# Side-chain changes in a minibinder against the methyltransferase RsmD

The surface covered by the binder consisted mainly of β-strands and adjoining loops, where nonpolar side chains lay among lysines and glutamates. It belonged to RsmD, the 16S rRNA (guanine(966)-N(2))-methyltransferase from Bacillota.

Target sequence: MRVIAGEKRGKKLMSFPGEKIRPTTDKVKGAIFNSLQSEVREAKVFVDLFAGTGAMGIEALSRGVETAYFFDLSGDSIQIIKKNLALTGYETRAKVFNLSAEKGLEWLYKNKVNCDIIFMDPPYAQGEETISFIETISEKEILSGNGKLVIESKKSVIMPIEKKNLMCYKSKKYGITTVSYYAGENYE

Starting design, a two-helix minibinder: KRDEDLTPAELAAAYRALLRRMAGVAKQFYDLPEGDGEGEAELEREMAYQFRKWAKYRRLAREQ

A model of the two together, with the target as the first chain:
Amino acid sequence: MRVIAGEKRGKKLMSFPGEKIRPTTDKVKGAIFNSLQSEVREAKVFVDLFAGTGAMGIEALSRGVETAYFFDLSGDSIQIIKKNLALTGYETRAKVFNLSAEKGLEWLYKNKVNCDIIFMDPPYAQGEETISFIETISEKEILSGNGKLVIESKKSVIMPIEKKNLMCYKSKKYGITTVSYYAGENYE
Amino acid sequence: KRDEDLTPAELAAAYRALLRRMAGVAKQFYDLPEGDGEGEAELEREMAYQFRKWAKYRRLAREQ
Repeated sequence: MRVIAGEKRGKKLMSFPGEKIRPTTDKVKGAIFNSLQSEVREAKVFVDLFAGTGAMGIEALSRGVETAYFFDLSGDSIQIIKKNLALTGYETRAKVFNLSAEKGLEWLYKNKVNCDIIFMDPPYAQGEETISFIETISEKEILSGNGKLVIESKKSVIMPIEKKNLMCYKSKKYGITTVSYYAGENYE
Repeated sequence: KRDEDLTPAELAAAYRALLRRMAGVAKQFYDLPEGDGEGEAELEREMAYQFRKWAKYRRLAREQ
């Protein structure tokens, strides 16, 4: 996998040993950031709640976001994220936490981080768990006024149109996955 | 009739109708064949319009 656009375009990133990383992952990443062009230009804070290799957060940094937060429960993921941050030179613009998404959201709330883009690609998540995250983000007002919540899910998961003060304004299908985009009332 | 002139009962009915329309647009996005860029752009424009109405109705409801 590699950085698609911006300052580090073309830089190859490390993946998990033995993991099948496909060109479609790069296509979906490219498509998500193309849908968020104006948001990324204005964004100060990007959050990846299930960061994996860090590819999404690093792409955001390459496209000009000031700071990226990376949360992952797996220590193996944290090591790969740190290596990829070193490869791209983004260590000082990144905050990396070996925390679950639930604890990561709690940390962001308690530390009053104003999140402009939150990305989620939860492994093995059921629709009910994904809905619970949408509710938490909305109720705790973790997104900035113009913030976006972007969720990658299996297409078999029924994603809500509205939860609390967040509304789905776009949903796109990519093979067996769906990407759903949420915003609040101040979306421009 | 302008949205600002809706009674509370009319606004509630308009809000429910809006949610049904937005759910329908979301289903069209989900069912859209991959690579239908013109269809995608049309649905994006429709959703953007409905989203602004959604935000407006919520503001109006709070002001009543």

All structures and outcomes were computed rather than measured, so each verdict on binding is a prediction from a modeled interface. Each mutant was compared with its parent, the best design up to that point. Residues numbered up to 64 are the binder's unless stated otherwise, and higher numbers are the target's.

## Y30S+M47V+F51L

Tyr30 in helix 1 grazed Lys155, Lys173 and Thr178. In helix 2, Met47 rested on Tyr169, and Phe51 lay against Met167, Tyr169, Ala183, Gly184 and Tyr187. The mutant scored far below the parent and could not be placed reliably. Smaller side chains may have buried too little surface, though no single change could be blamed.

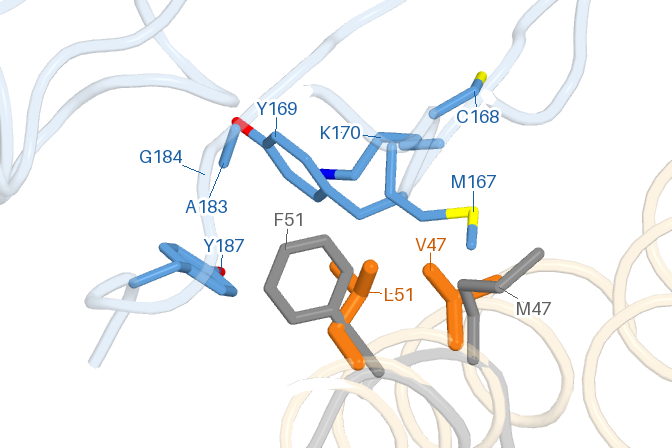
F51L and M47V laid onto the parent's pose near Met167, Tyr169 and Tyr187, with old side chains gray, new ones orange and target residues blue. The close-ups each come from a single predicted structure, whose polar contacts are dashed; the description keeps to bonds found in a majority of the models.

## E40W

Glu40 in helix 2 formed a salt bridge with Lys172. Tryptophan left predicted binding about the same and was not kept. Its ring lay against Lys170 and Lys172, and the Leu32 backbone gained a hydrogen bond to Lys172, perhaps offsetting the lost charge pair.

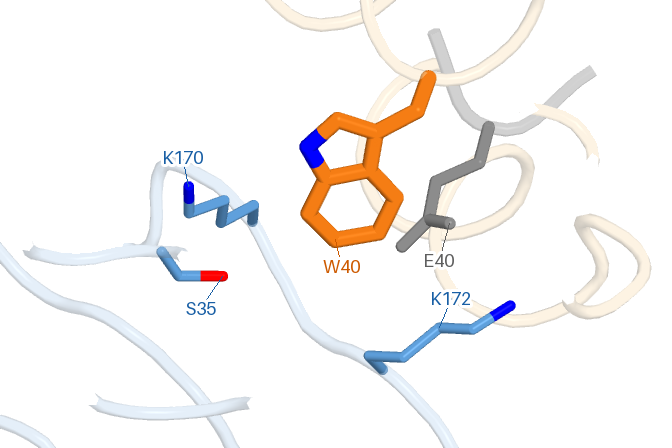
E40W beside the target's Ser35, Lys170 and Lys172.

## L19E

Leu19 in helix 1 made only glancing contact with Glu162 and Met167. Glutamate was predicted to improve binding, and this mutant became the parent. The new carboxylate sat near the like-charged Glu162, which does not explain the gain. Adjustments elsewhere may have mattered: Ala26 reached Ile161, and Phe29 traded Lys170 for Lys172 and a backbone hydrogen bond to Lys173.

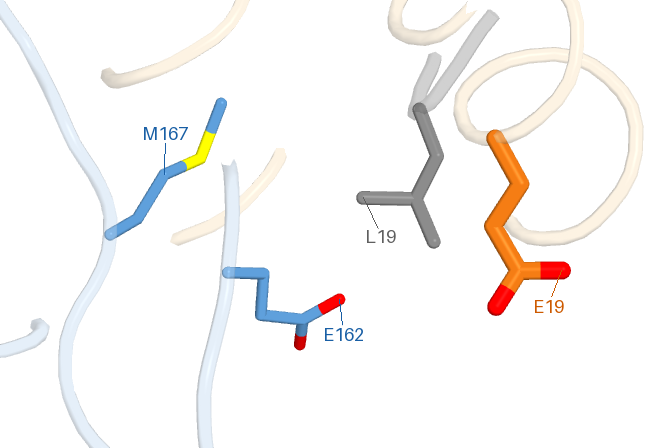
L19E beside Glu162 and Met167.

## F29Y+Y30W+L32W

Phe29 in helix 1 touched Ser171, Lys172, Lys173 and Thr178, while Tyr30 touched Ile158 and hydrogen-bonded to the backbone of Val157 and Met159. Both, like Leu32 in the loop, bonded to Lys173 through their own backbones. The combination was computed to be unfavorable. Tyr29 gained a hydrogen bond to Ser171 but packed less widely, and Trp30 lost the bonds to Val157 and Met159. Either loss could have contributed.

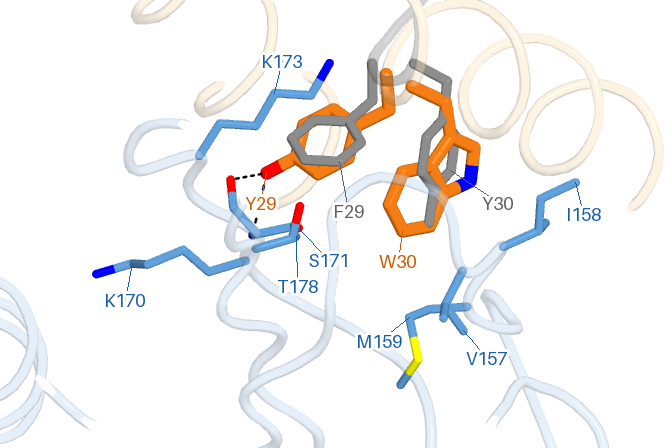
F29Y and Y30W near Ile158, Met159, Ser171 and Lys173.

## L32W+W54D+A55N

The Leu32 backbone bonded to Lys173. In helix 2, Trp54 hydrogen-bonded to Glu162 and covered Asn165, Leu166, Met167, Gly184 and Glu185, while Ala55 touched Glu185. By the model, this mutant was far less likely to bind. No dependable pose emerged, plausibly because aspartate removed a broad ring and brought negative charge close to target glutamates.

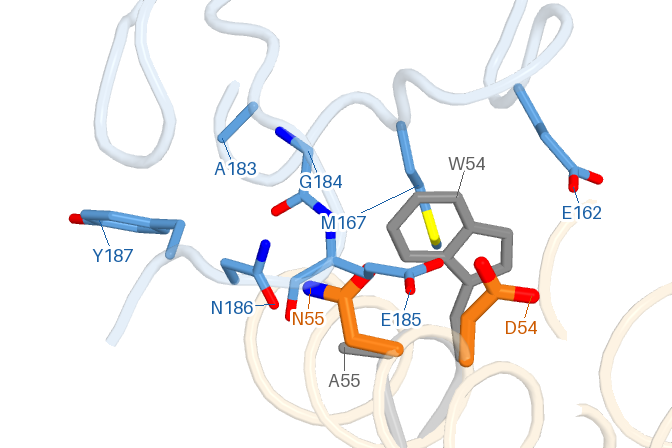
W54D and A55N laid onto the parent's pose near Glu162, Met167 and Glu185.

## F29M

Phe29 lay along Ser171, Lys172 and Lys173 and reached Thr178. Methionine was predicted to impair binding severely, leaving the binder's position uncertain. In this parent, the site apparently suited a rigid, flat ring better than a flexible chain.

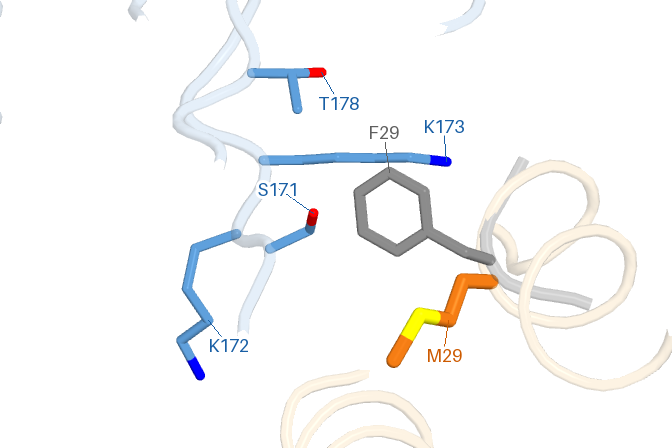
F29M laid onto the parent's pose near Ser171, Lys172, Lys173 and Thr178.

## M22W+W54I+R62H

Met22 in helix 1 touched Ile161 and Met167, Trp54 lay between Glu162 and Glu185, and Arg62 in helix 2 paired with Glu185. The mutant scored far below the parent, with no trustworthy placement. Isoleucine offers neither the breadth of an indole nor its hydrogen-bond donor, a possible cause that could not be separated from the other changes.

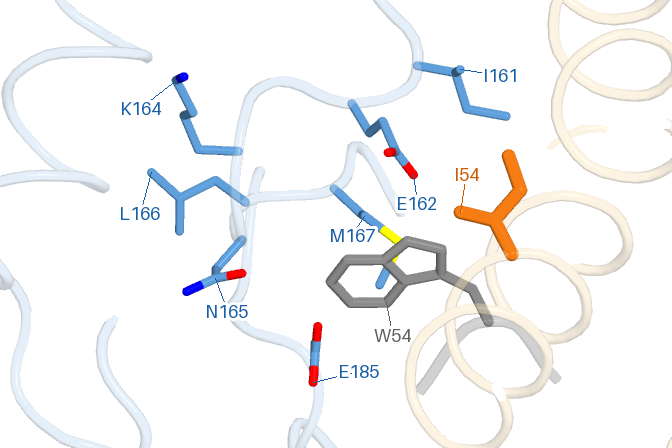
W54I near Glu162, Asn165, Met167 and Glu185.

## Y30E+F51W+W54V

Tyr30 bonded to the backbone of Val157 and Met159, while Phe51 and Trp54 shared the patch around Met167. Replacing them was computed to be strongly unfavorable, and the model settled on no convincing complex. Loss of the Trp54 ring was again a plausible cause, as was crowding at position 51.

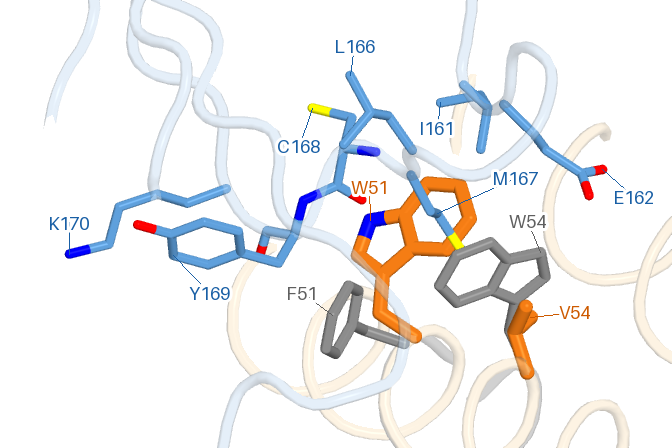
F51W and W54V laid onto the parent's pose near Glu162, Met167 and Tyr169.

## Y30E+R62Q

Tyr30 held the stretch from Val157 to Met159, and Arg62 formed a salt bridge with Glu185. This mutant scored above the parent and replaced it. The binder shifted, so that Glu30 hydrogen-bonded to Ser171 through both side chain and backbone, Ala23 met Ile161, and Ala26 met Cys168. Gln62 made no lasting contact. The new seating may explain the gain, although neither change was tested alone.

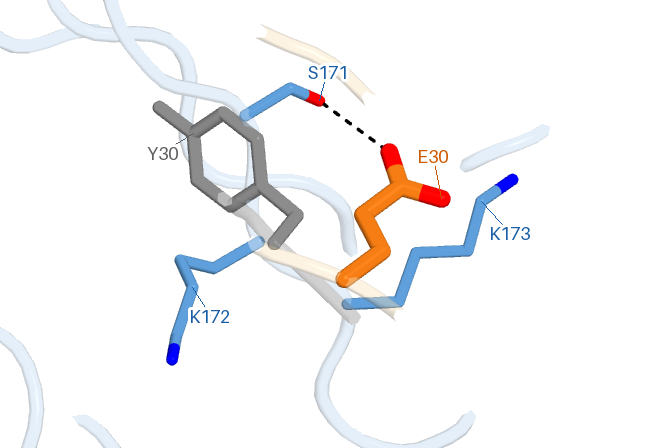
Y30E near Ser171, Lys172 and Lys173, with the old binder laid onto the new pose.

## E19K+W54Y+R58E

Glu19 sat near Glu162, to which Trp54 hydrogen-bonded. Arg58 in helix 2 bridged Glu162 and Glu185 and bonded to the Lys164 backbone. The changes were predicted to impair binding greatly. Lys19 gained a salt bridge with Glu162, but Tyr54 touched only Met167 and Glu185, Glu58 faced the like-charged Glu185, and Tyr15 lost its hold on Glu162. The new charge pair probably could not repay the broken network.

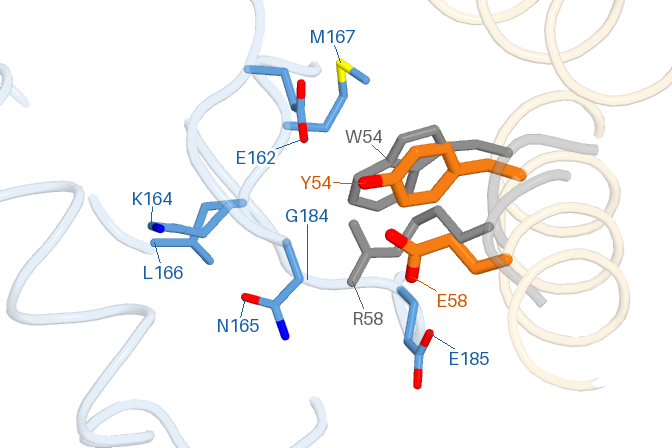
W54Y and R58E near Glu162, Lys164, Met167 and Glu185.

## A26H+E30Y+F51V

Ala26 in helix 1 lay against Cys168, Tyr169 and Lys170, Glu30 bonded to Ser171, and Phe51 occupied its nonpolar patch. The model rated this mutant much less likely to bind. The pose moved, bringing His26 and Tyr30 to the Met159 backbone and parting Tyr15 from Glu162, while Val51 fell short of Ala183 and Gly184. Both the displacement and the thinner packing may have counted.

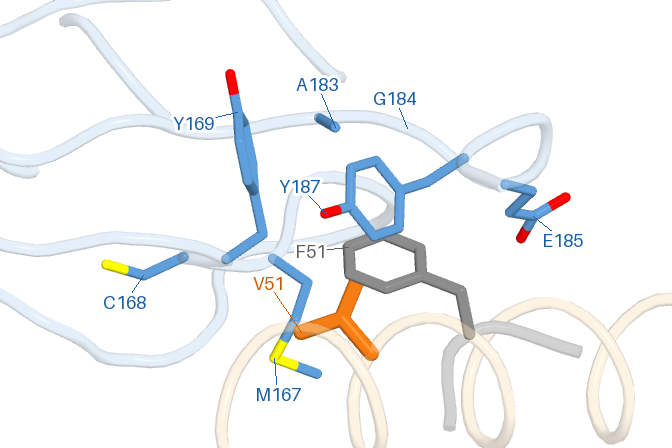
F51V near Met167, Tyr169, Ala183 and Tyr187.

## M22L+F29T+M47F

Met22 touched Met167, Phe29 leaned on Lys170, and Met47 reached Tyr169 and Tyr187. The set was computed to be highly unfavorable. With no reliable pose, contacts could not explain the result, though branched or bulky replacements may fit poorly where a pliable methionine sat.

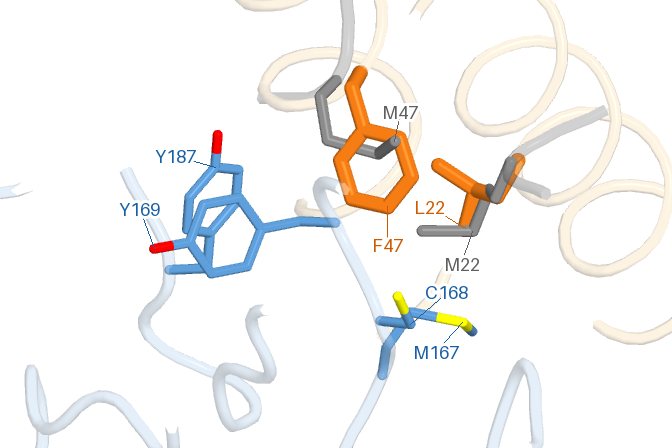
M47F and M22L near Met167, Cys168, Tyr169 and Tyr187.

## A26I+F29M+Q62R

Ala26 faced the strand from Cys168 to Ser171, Phe29 touched Lys170, and Gln62 had no steady partner. The mutant was predicted to improve binding and became the parent. Ile26 extended to Ile161 and Arg62 restored the salt bridge with Glu185, either of which could have helped. Met29 kept the contact with Lys170. F29M had been very costly alone, so its tolerance here probably reflected the shifted pose or the accompanying changes.

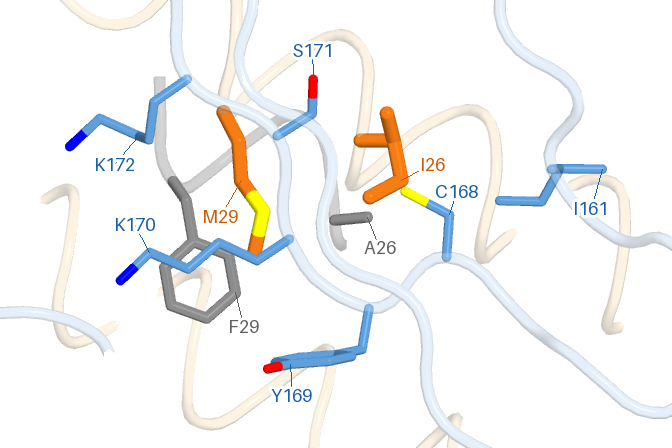
A26I and F29M near Ile161, Cys168, Tyr169 and Lys170.

## E19L+E44D+M47S

Glu19 remained close to Glu162, Glu44 in helix 2 paired with Lys170, and Met47 rested on Tyr169. More likely to bind by the model, this mutant was carried forward. Leu19 lay against Glu162, Asp44 kept the salt bridge, and Ser47 hydrogen-bonded to the Tyr169 backbone. That bond may have helped. Relief of repulsion is a less certain explanation, since glutamate alone had scored above leucine at position 19 in the starting design.

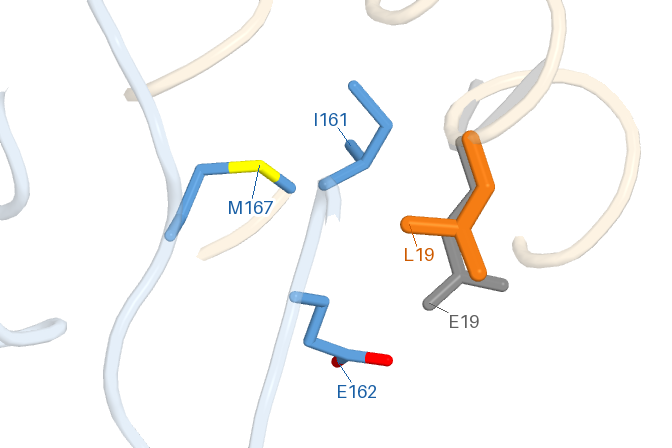
E19L beside Ile161, Glu162 and Met167.

## F51L

Phe51 contacted Met167, Tyr169, Ala183, Gly184 and Tyr187. The mutant scored about level with the parent, which was retained. Leucine kept all these partners except Gly184, suggesting that nonpolar bulk mattered more here than aromaticity.

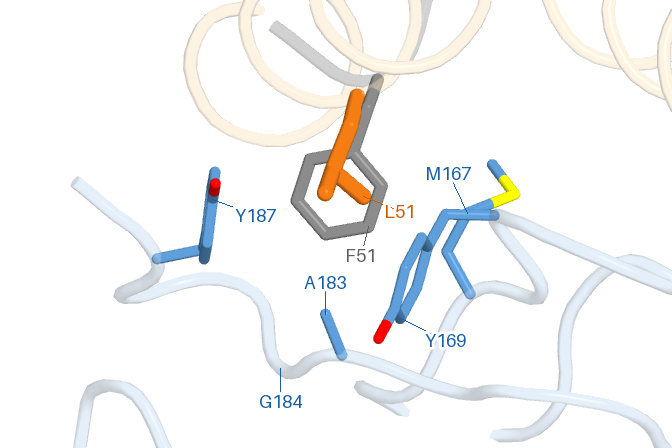
F51L among Met167, Tyr169, Ala183, Gly184 and Tyr187.

## S47Q+F51N+A55V

Ser47 bonded to the Tyr169 backbone, Phe51 covered the adjacent patch, and Ala55 touched Glu185. Together the changes were computed to be unfavorable. Gln47 touched Tyr169 without the hydrogen bond, Asn51 reached only Met167 and Tyr187, and Val55 stayed on Glu185. A small polar amide was probably a poor match for the nonpolar patch, though its effect was not isolated.

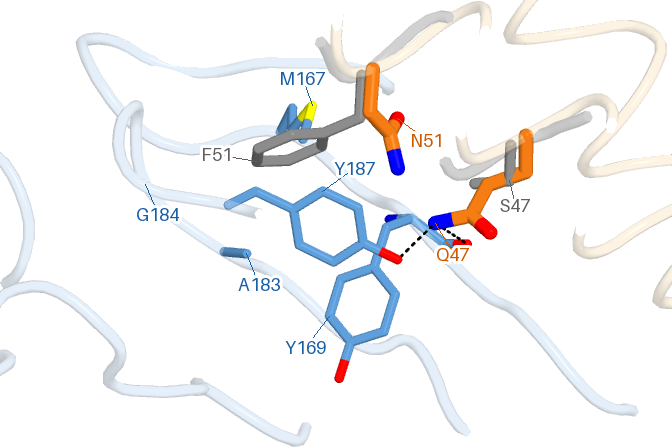
F51N and S47Q near Met167, Tyr169 and Tyr187.

## R21E

Arg21 in helix 1 had no persistent contact with the target. Reversing its charge made little difference to predicted binding, and the change was not kept. Glu21 also found no partner, and the loss of the salt bridge between Glu40 and Lys172 seemed to cost little.

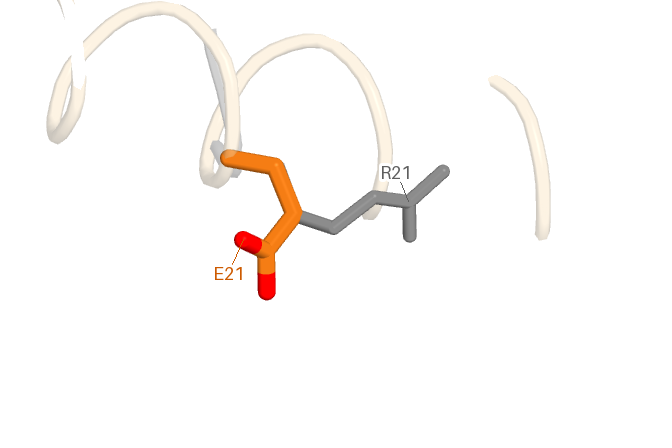
R21E, with no target residue close enough to be drawn.

## The best design and what the target wants

The best design was the mutant produced by E19L+E44D+M47S. It differed from the start by A26I+F29M+Y30E+E44D+M47S, scored far above it, and had a confidently predicted interface.

Final sequence: KRDEDLTPAELAAAYRALLRRMAGVIKQMEDLPEGDGEGEAELDRESAYQFRKWAKYRRLAREQ

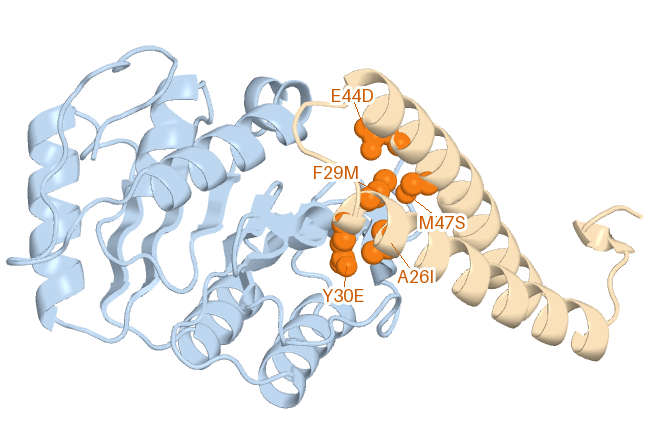
The whole final complex, with the target pale blue, the binder pale orange and side chains that differ from the start as orange spheres.

The predictions favored a nonpolar center, with phenylalanine or leucine at binder position 51 and tryptophan at 54 covering the surface around Met167. Met22 and Ile26 extended that packing to Ile161. Around the center, the favored design matched the target's charges, with Arg58 toward Glu162 and Glu185, Arg62 toward Glu185, and acids at 40 and 44 toward Lys170 and Lys172, although the pairs at 40 and 62 appeared dispensable. Tyr15, Glu30 and Ser47 supplied hydrogen bonds to Glu162, Ser171 and the Tyr169 backbone, respectively.

The predictions disfavored mutants that replaced Trp54, put a small or polar residue at 51, or placed an acid at 58, though all this evidence came from combined changes. Preferences at 19, 29 and 30 appeared to depend on the pose and neighboring residues, so they are best reassessed whenever the binder shifts.